# Fitting a minibinder to the rpc9 subunit of RNA polymerase III

The surface this binder covered had two parts: an exposed strand at the target's N terminus, trailing into a charged loop, and a helical face rich in leucine, valine and aromatic side chains. The target was DNA-directed RNA polymerase III subunit rpc9 from Dictyostelium discoideum.

Target sequence: MKIIKKDKEEIITNFEVLQLLKHKRRIEEQVLLNEFVNNVIRYLETTPASKQTIESVKECKKSVTKLADTSGCKILTGEMLQILNIAPSSEVEVHLVIEDCEDRIDAKEVLKEIKNSLGEEAVIRDEDNL

Starting 75-residue minibinder: GPKDELIMIFTDKDGEPYEVIIDLDELPGFDPDSDVEAAVLPDDEEDPNDFLPILLVRNPDGTKTVYAQKKRIQQ

Modelled complex:
């Protein structure tokens, strides 16, 4: 039995997961797997991922990275992941996803770039609010 | 902690079994009191060595989180 190791890791966003699962061919006999996939899709449809596009995600990564560069900081991969998955809608939420935000980058400017790229509708959440 | 790994078995199209290990301590924000539902999806025909382990986590507060990370079999 071979063990899969972490030689190559690519963390993917909720948007990428949603796209992959919606386009994955189903094998009808795999009832438990199909139910799991349905549960993941059902959840992700309630998140900002359902309102995103390839273009909006690319623009968000680009504009936030550019803002960070001009601010003399580096946004961590995990922080960018949370920005895309959560789509912060307030400065408080930006502070929650960027570690030590007040010492690194202007949360108001980050929020502006998020809204300009992902749109205000992309930050609407269902009743499960995180 | 004693529950810092999740171990799954994935069997490829040729019947070869693989042990897929997820280090739960490395998942951002993971709460060990969460309920975890997980699967490993095989990659499509374009790259048969790529896997997608997906975790659907129900947090203790009733909220959910999805963790997904592409992994590659080393041959």
């Amino acid at each position: 039995m071979k063990i899969i190791k972490k030689d190559k890791e690519e963390i993917i966003t909720n948007f990428e997961v949603l796209q992959l699962l919606k386009h994955k061919r189903r094998i009808e006999e795999q009832v438990l797997l199909n139910e799991f996939v349905n549960n993941v899709i059902r959840y992700l449809e309630t998140t900002p991922a359902s309102k995103q596009t390839i273009e909006s995600v690319k623009e968000c990564k680009k504009s936030v990275t550019k803002l960070a560069d001009t601010s003399g900081c580096k946004i961590l991969t995990g922080e960018m992941l949370q920005i895309l998955n959560i789509a912060p809608s307030s400065e408080v939420e930006v502070h929650l996803v960027i570690e030590d935000c007040e010492d690194r980058i202007d949360a108001k400017e980050v929020l502006k770039e998020i809204k300009n790229s992902l749109g205000e509708e992309a930050v609407i959440r269902d009743e499960d609010n995180l | 902690g004693p529950k810092d790994e999740l171990i799954m078995i994935f069997t490829d199209k040729d019947g070869e079994p693989y042990e897929v290990i997820i280090d739960l301590d490395e998942l951002p924000g993971f709460d060990p009191d969460s309920d975890v539902e997980a699967a490993v999806l095989p990659d499509d025909e374009e790259d048969p060595n790529d896997f997608l382990p997906i975790l659907l986590v129900r947090n203790p507060d009733g909220t959910k989180t999805v963790y997904a990370q592409k992994k590659r079999i080393q041959q």

All structures and binding effects here were computed, and confirming them would take experiments.

At the start, the binder's second strand paired with the backbone of target Lys2 and Ile4. Its third and fourth strands covered the helical face around target Phe36, and its fifth ran from target Tyr43 to the charged loop. Each mutant was built on, and compared with, the best design so far, called the reference. Replacements always refer to the binder.

## 1. Q74K

Q74K left predicted binding about the same. The loop glutamine had rested against target Asp7, and lysine added a salt bridge to it. Water competes for exposed charges, which may explain why the pair brought little.

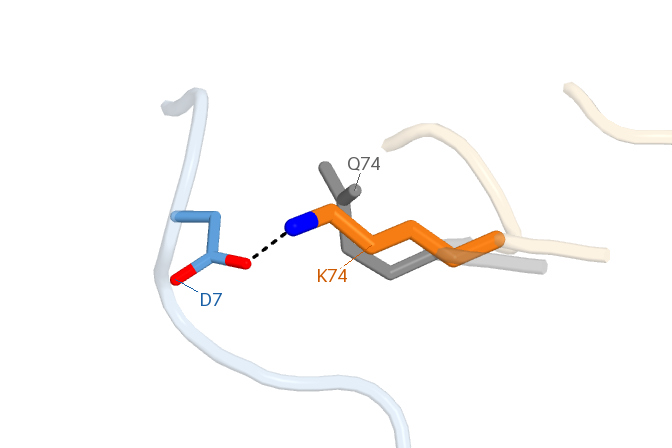
Q74K beside target Asp7, with the old side chain in gray, the new one in orange and the target in blue. The close-ups each come from a single predicted structure, whose polar contacts are dashed; the text follows the consensus of the predictions, so the two can differ.

## 2. K64Y and A68F

With K64Y and A68F, the binder was predicted to bind far worse. In the fifth strand, Lys64 had contacted target Tyr43, and Ala68 had sat against target Ile12. The mutant could not be placed reliably. An aromatic ring may have been too bulky at either site.

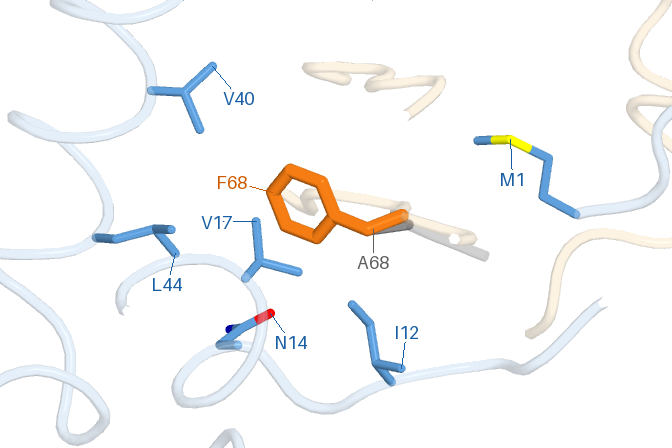
A68F among target Met1, Ile12, Asn14, Val17, Val40 and Leu44.

## 3. L52I

L52I was computed to be favorable and became the reference. This fourth-strand leucine had only grazed target Ile12 and Leu20, whereas isoleucine packed against both. Branching closer to the backbone suits strands and probably fitted this hydrophobic patch better.

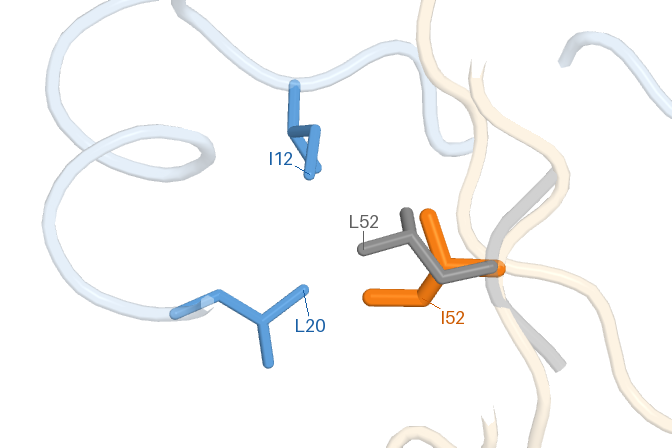
L52I with target Ile12 and Leu20.

## 4. F10Y, I21V and Q69V

Together, F10Y, I21V and Q69V were computed to be neutral. First-strand position 10 had no stable target contact either way. In the second strand, Val21 touched target Lys6 in place of Ile3 and lost a backbone hydrogen bond to Ile4. Fifth-strand position 69 switched from target Ile11 to Glu9.

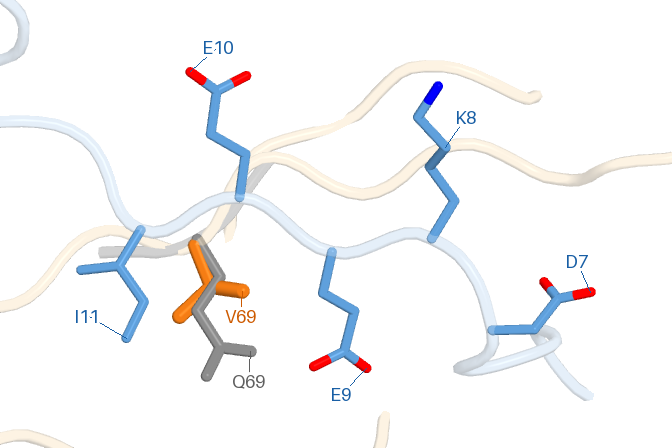
Q69V beside the target loop from Asp7 to Ile11.

## 5. E26D and Q69K

Pairing E26D with Q69K made no real difference to predicted binding. The shorter acid at loop position 26 lost its salt bridge to target Lys6, while binder Lys69 reached that residue's backbone and lay against target Glu9 and Ile11. Loss and gain may have cancelled.

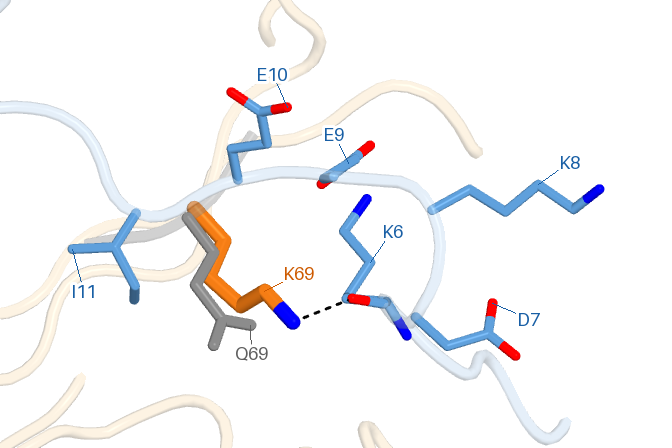
Q69K along target residues Lys6 to Ile11.

## 6. F10Y and A39G

The mutant carrying F10Y and A39G was more likely to bind, by the model, and both joined L52I in the reference. Binder Tyr10 made no lasting target contact. In the third strand, glycine gave up most of alanine's contact with target Phe36, while binder Ile54 regained contact with target Val40. The sheet may have settled differently, but neither replacement could be credited alone.

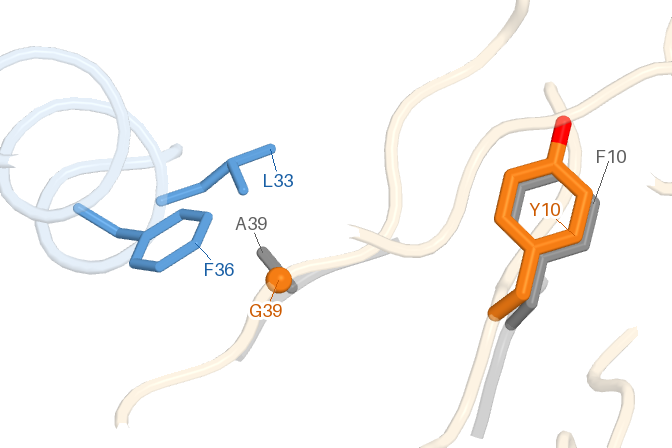
A39G and F10Y, with target Leu33 and Phe36.

## 7. I21V, K71V and I73L

Predicted binding held level with I21V, K71V and I73L. Binder Val21 lost its hold on the target strand, Val71 traded a salt bridge with target Glu9 for contact with Lys6, and Leu73 stayed on target Ile4. New backbone bonds from binder Arg72 to target Asp7 and Lys8 may have compensated.

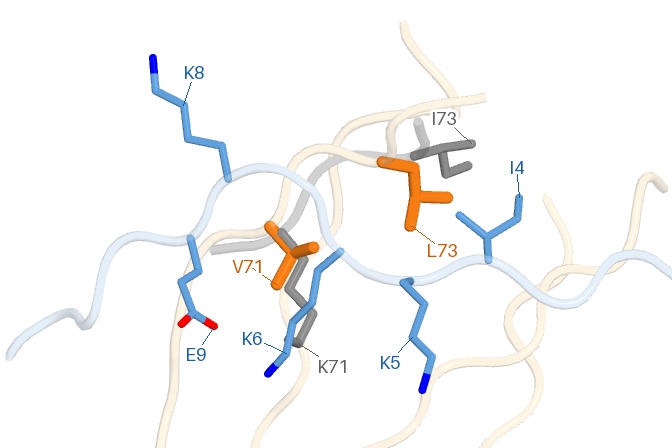
K71V and I73L near target Ile4, Lys6 and Glu9.

## 8. E37W and I54W

E37W and I54W were computed to be strongly unfavorable. Binder Glu37 had touched target Phe36 and hydrogen-bonded to Asn39, while binder Ile54 had nestled among target Leu21, Phe36 and Val40. No dependable complex emerged, suggesting that this closely fitted face could not accommodate one or both tryptophans.

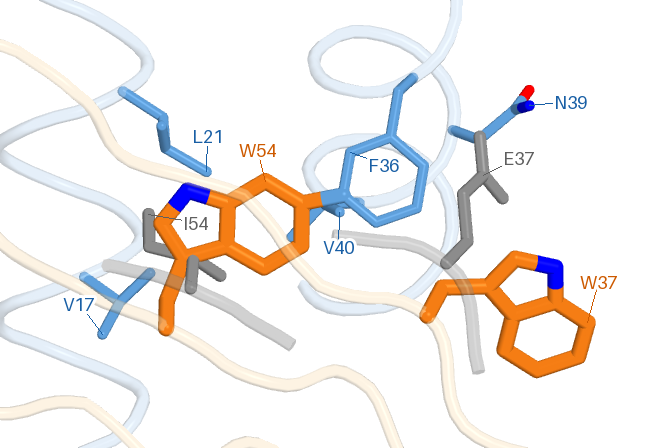
I54W and E37W with target Val17, Leu21, Phe36, Asn39 and Val40.

## 9. I21V, L56M and K70R

The combination of I21V, L56M and K70R was predicted to bind worse. Binder Val21 lost target Ile3, and fourth-strand Met56 lost leucine's contact with target Tyr43. Fifth-strand Arg70 gained salt bridges to target Glu10 and Glu16, but the lost hydrophobic packing may have mattered more.

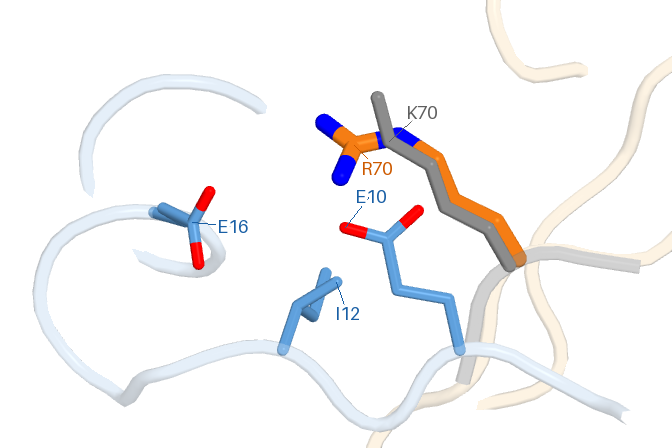
K70R with target Glu10, Ile12 and Glu16.

## 10. G39K

G39K made the binder less likely to bind, by the model. Lysine pressed against target Leu33 and Phe36, which glycine had only brushed, but binder Glu37 and Leu56 lost contacts with target Asn39, and binder Ile54 with target Val40. A long, charged side chain on this greasy patch probably displaced its neighbors.

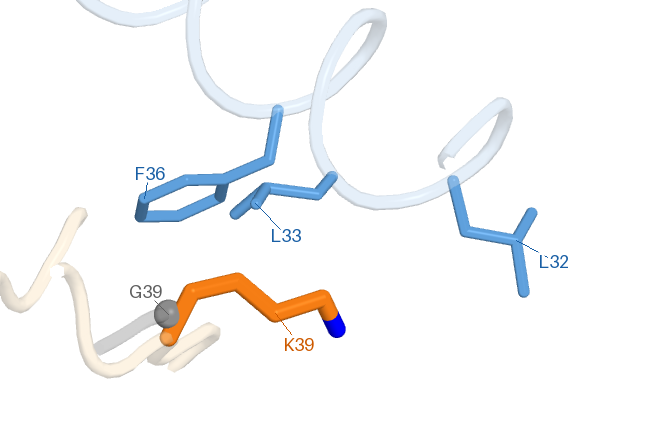
G39K against target Leu32, Leu33 and Phe36.

## 11. E5W

E5W was computed to be roughly neutral. The first-strand glutamate had formed a salt bridge with target Lys5, and tryptophan found no steady partner. That bridge appeared dispensable.

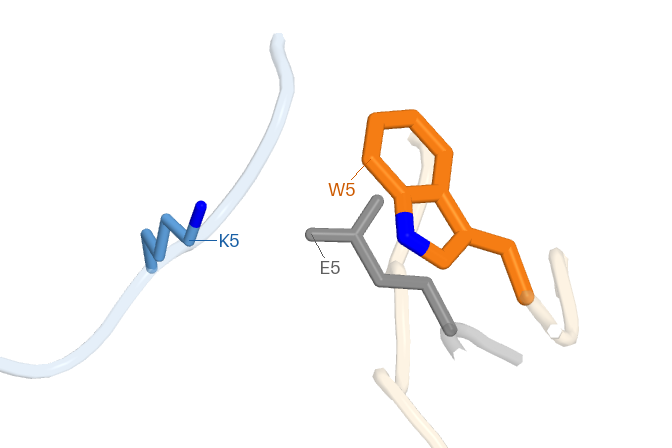
E5W near target Lys5.

## 12. E5R

Reversing the charge with E5R also left predicted binding about level. The bridge to target Lys5 vanished and the binder shifted, bringing its Val20 against target Ile4. Such new contacts may have offset the losses.

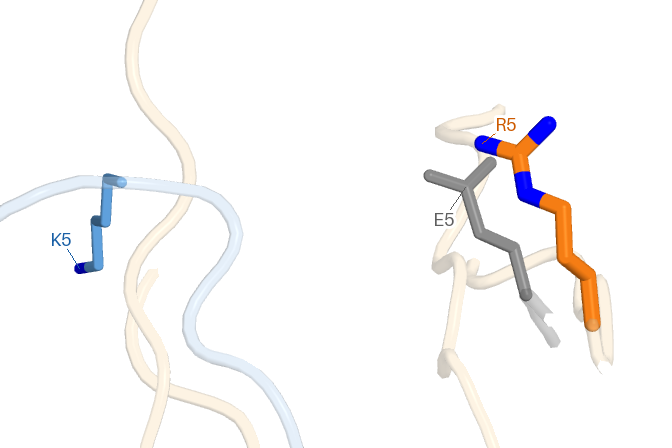
E5R near target Lys5.

## 13. F51L, K70R and Q74K

With F51L, K70R and Q74K, the binder was predicted to bind slightly better, and all three entered the reference. Fourth-strand Leu51 kept phenylalanine's contact with target Ile4, and loop position 74 had no steady partner before or after. Binder Arg70 lost target Ile12 but added a salt bridge to its backbone bond with target Glu10, a plausible though unisolated source of the gain.

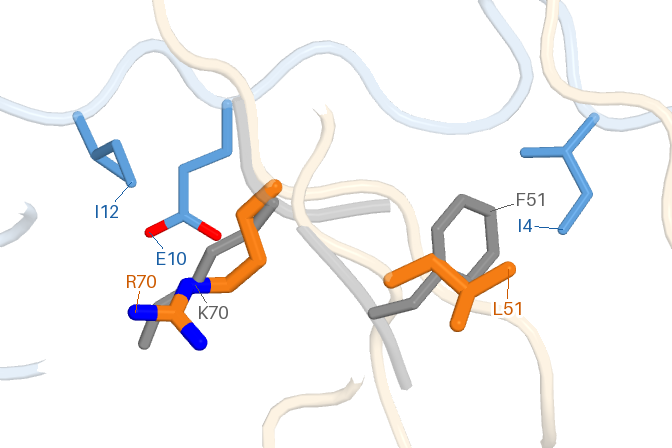
K70R and F51L with target Ile4, Glu10 and Ile12.

## 14. I21V, E26K and I73L

I21V, E26K and I73L were computed to be unfavorable together. Binder Lys26 removed an acid that had sat close to target Glu9, but found no partner. Binder Val21 let go of target Ile3, Ile4 and Lys5, Leu73 left target Ile4, and binder Ile9 and Pro17 lost target Met1. A looser grip on the target strand seemed the likely cost.

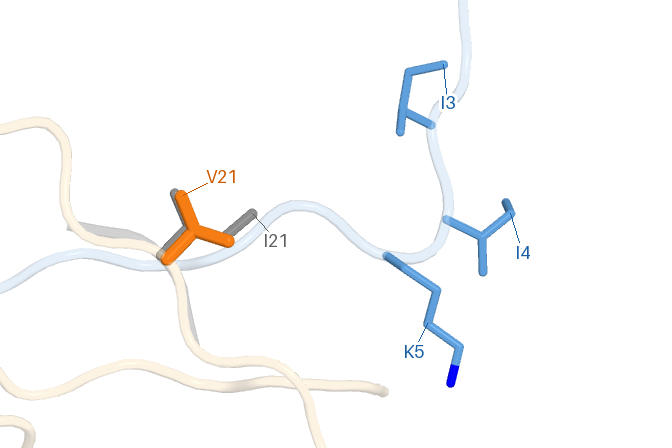
I21V beside target Ile3, Ile4 and Lys5.

## 15. P17V

By the model, P17V was about as likely to bind as the reference. In the second strand, valine reproduced proline's packing against target Met1 and its backbone bond to target Lys2, so either residue seemed to serve.

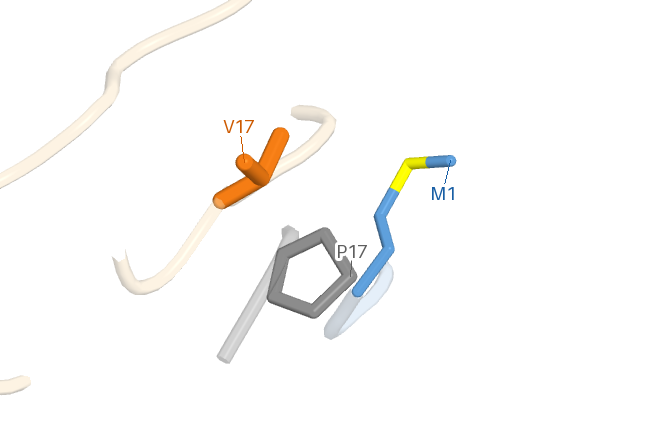
P17V beside target Met1.

## 16. L6A

L6A had little computed effect on binding. Neither leucine nor alanine at this first-strand position held a stable contact with the target.

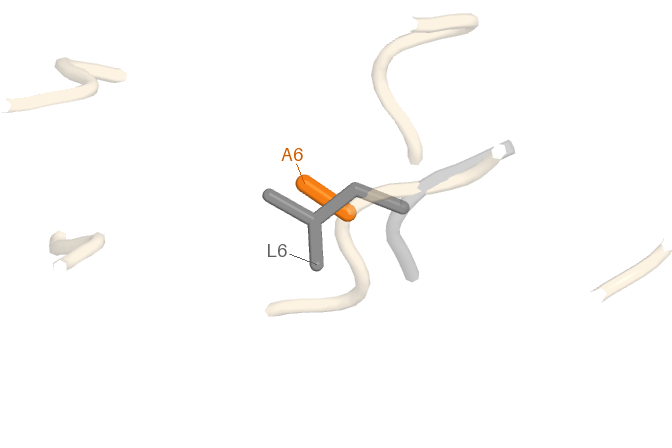
L6A, with no target residue near enough to be drawn.

## 17. P17V and G39A

Combining P17V with G39A left predicted binding essentially unchanged. Valine again kept proline's contacts, and alanine restored packing against target Phe36. This cautioned against crediting glycine alone for the gain in mutant 6.

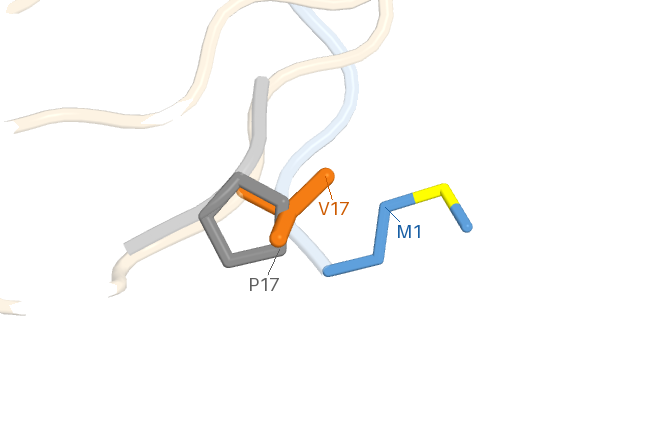
P17V in the double mutant, with target Met1.

## 18. Q69V

On its own, Q69V was predicted to bind worse. Glutamine had skimmed target Glu9 through Ile12, whereas valine settled against Glu9. Farther away, binder Glu37 lost its hydrogen bond to target Asn39, and binder Glu45 its salt bridge to target Lys24. The local contacts did not clearly explain the drop, and the same replacement had been tolerated within mutant 4.

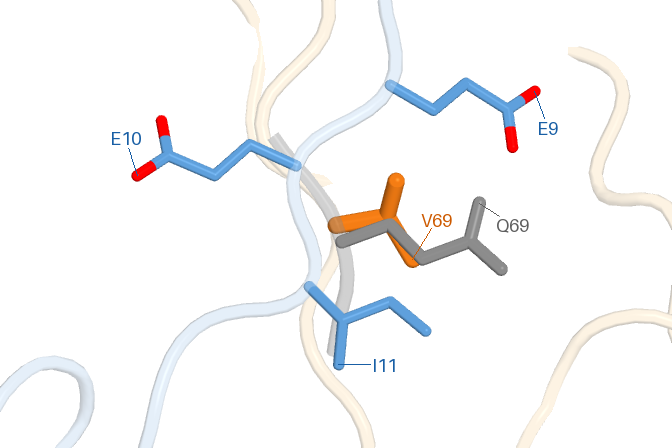
Q69V with target Glu9, Glu10 and Ile11.

## 19. E19Y, I21T and K71Y

E19Y, I21T and K71Y were computed to be neutral overall. Second-strand Tyr19 lost target Ile3 but kept the backbone bonds to target Lys2 and Ile4. Binder Thr21 withdrew from the target strand, while Tyr71 added target Lys6 to its contact with Ile4. The surviving strand pairing may have cushioned the losses.

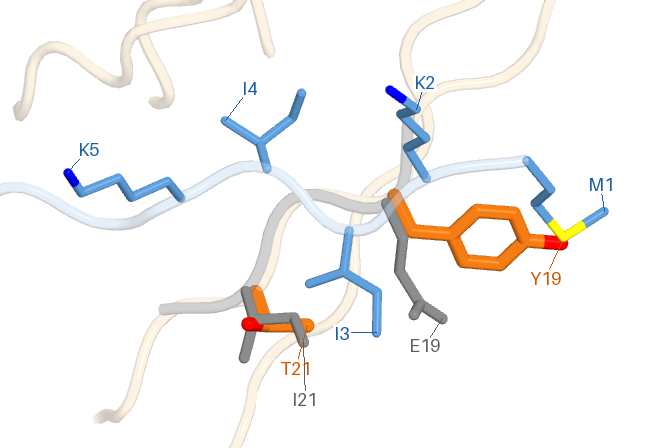
E19Y and I21T along target residues Met1 to Lys5.

## What this target wants from a binder

The best design was mutant 13, carrying F10Y, A39G, F51L, L52I, K70R and Q74K. It was predicted to bind far better than the start, with a confidently modelled interface.

Final sequence: GPKDELIMIYTDKDGEPYEVIIDLDELPGFDPDSDVEAGVLPDDEEDPNDLIPILLVRNPDGTKTVYAQRKRIKQ

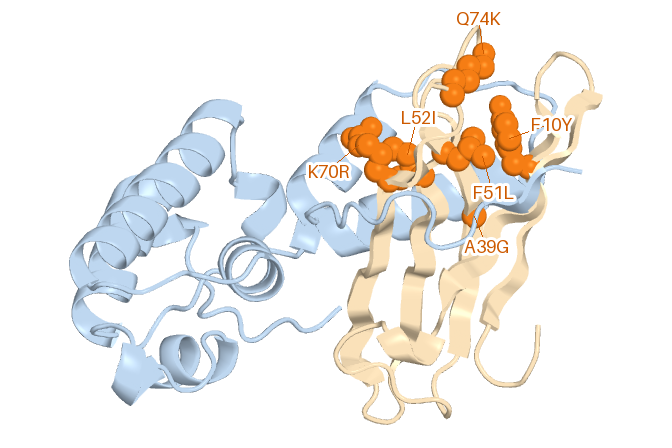
The final complex, with the target in pale blue, the binder in pale orange and side chains that differ from the start as orange spheres.

The predictions favored backbone pairing along the target's N-terminal segment: binder positions 17, 19 and 21 with target Lys2 and Ile4, and positions 68 and 70 with target Ile12 and Glu10. Binder Tyr18, Leu51 and Ile73 supplied nonpolar cover for target Ile4. On the helical face, they favored medium-sized aliphatic side chains, with binder Ile54, Leu56 and Val66 spanning target Leu21, Phe36, Val40, Tyr43 and Leu44. Isoleucine at binder position 52 was the only replacement to help in isolation, although its new contacts did not persist in the final complex.

Charge appeared secondary. Binder Arg70 complemented target Glu10, but salt bridges from positions 5 and 74 made little difference. The predictions favored glycine or alanine over lysine at binder position 39, and glutamine over valine at 69 in the final design. Above all, they argued against crowding the interface with bulky aromatic pairs at positions 37 and 54 or 64 and 68.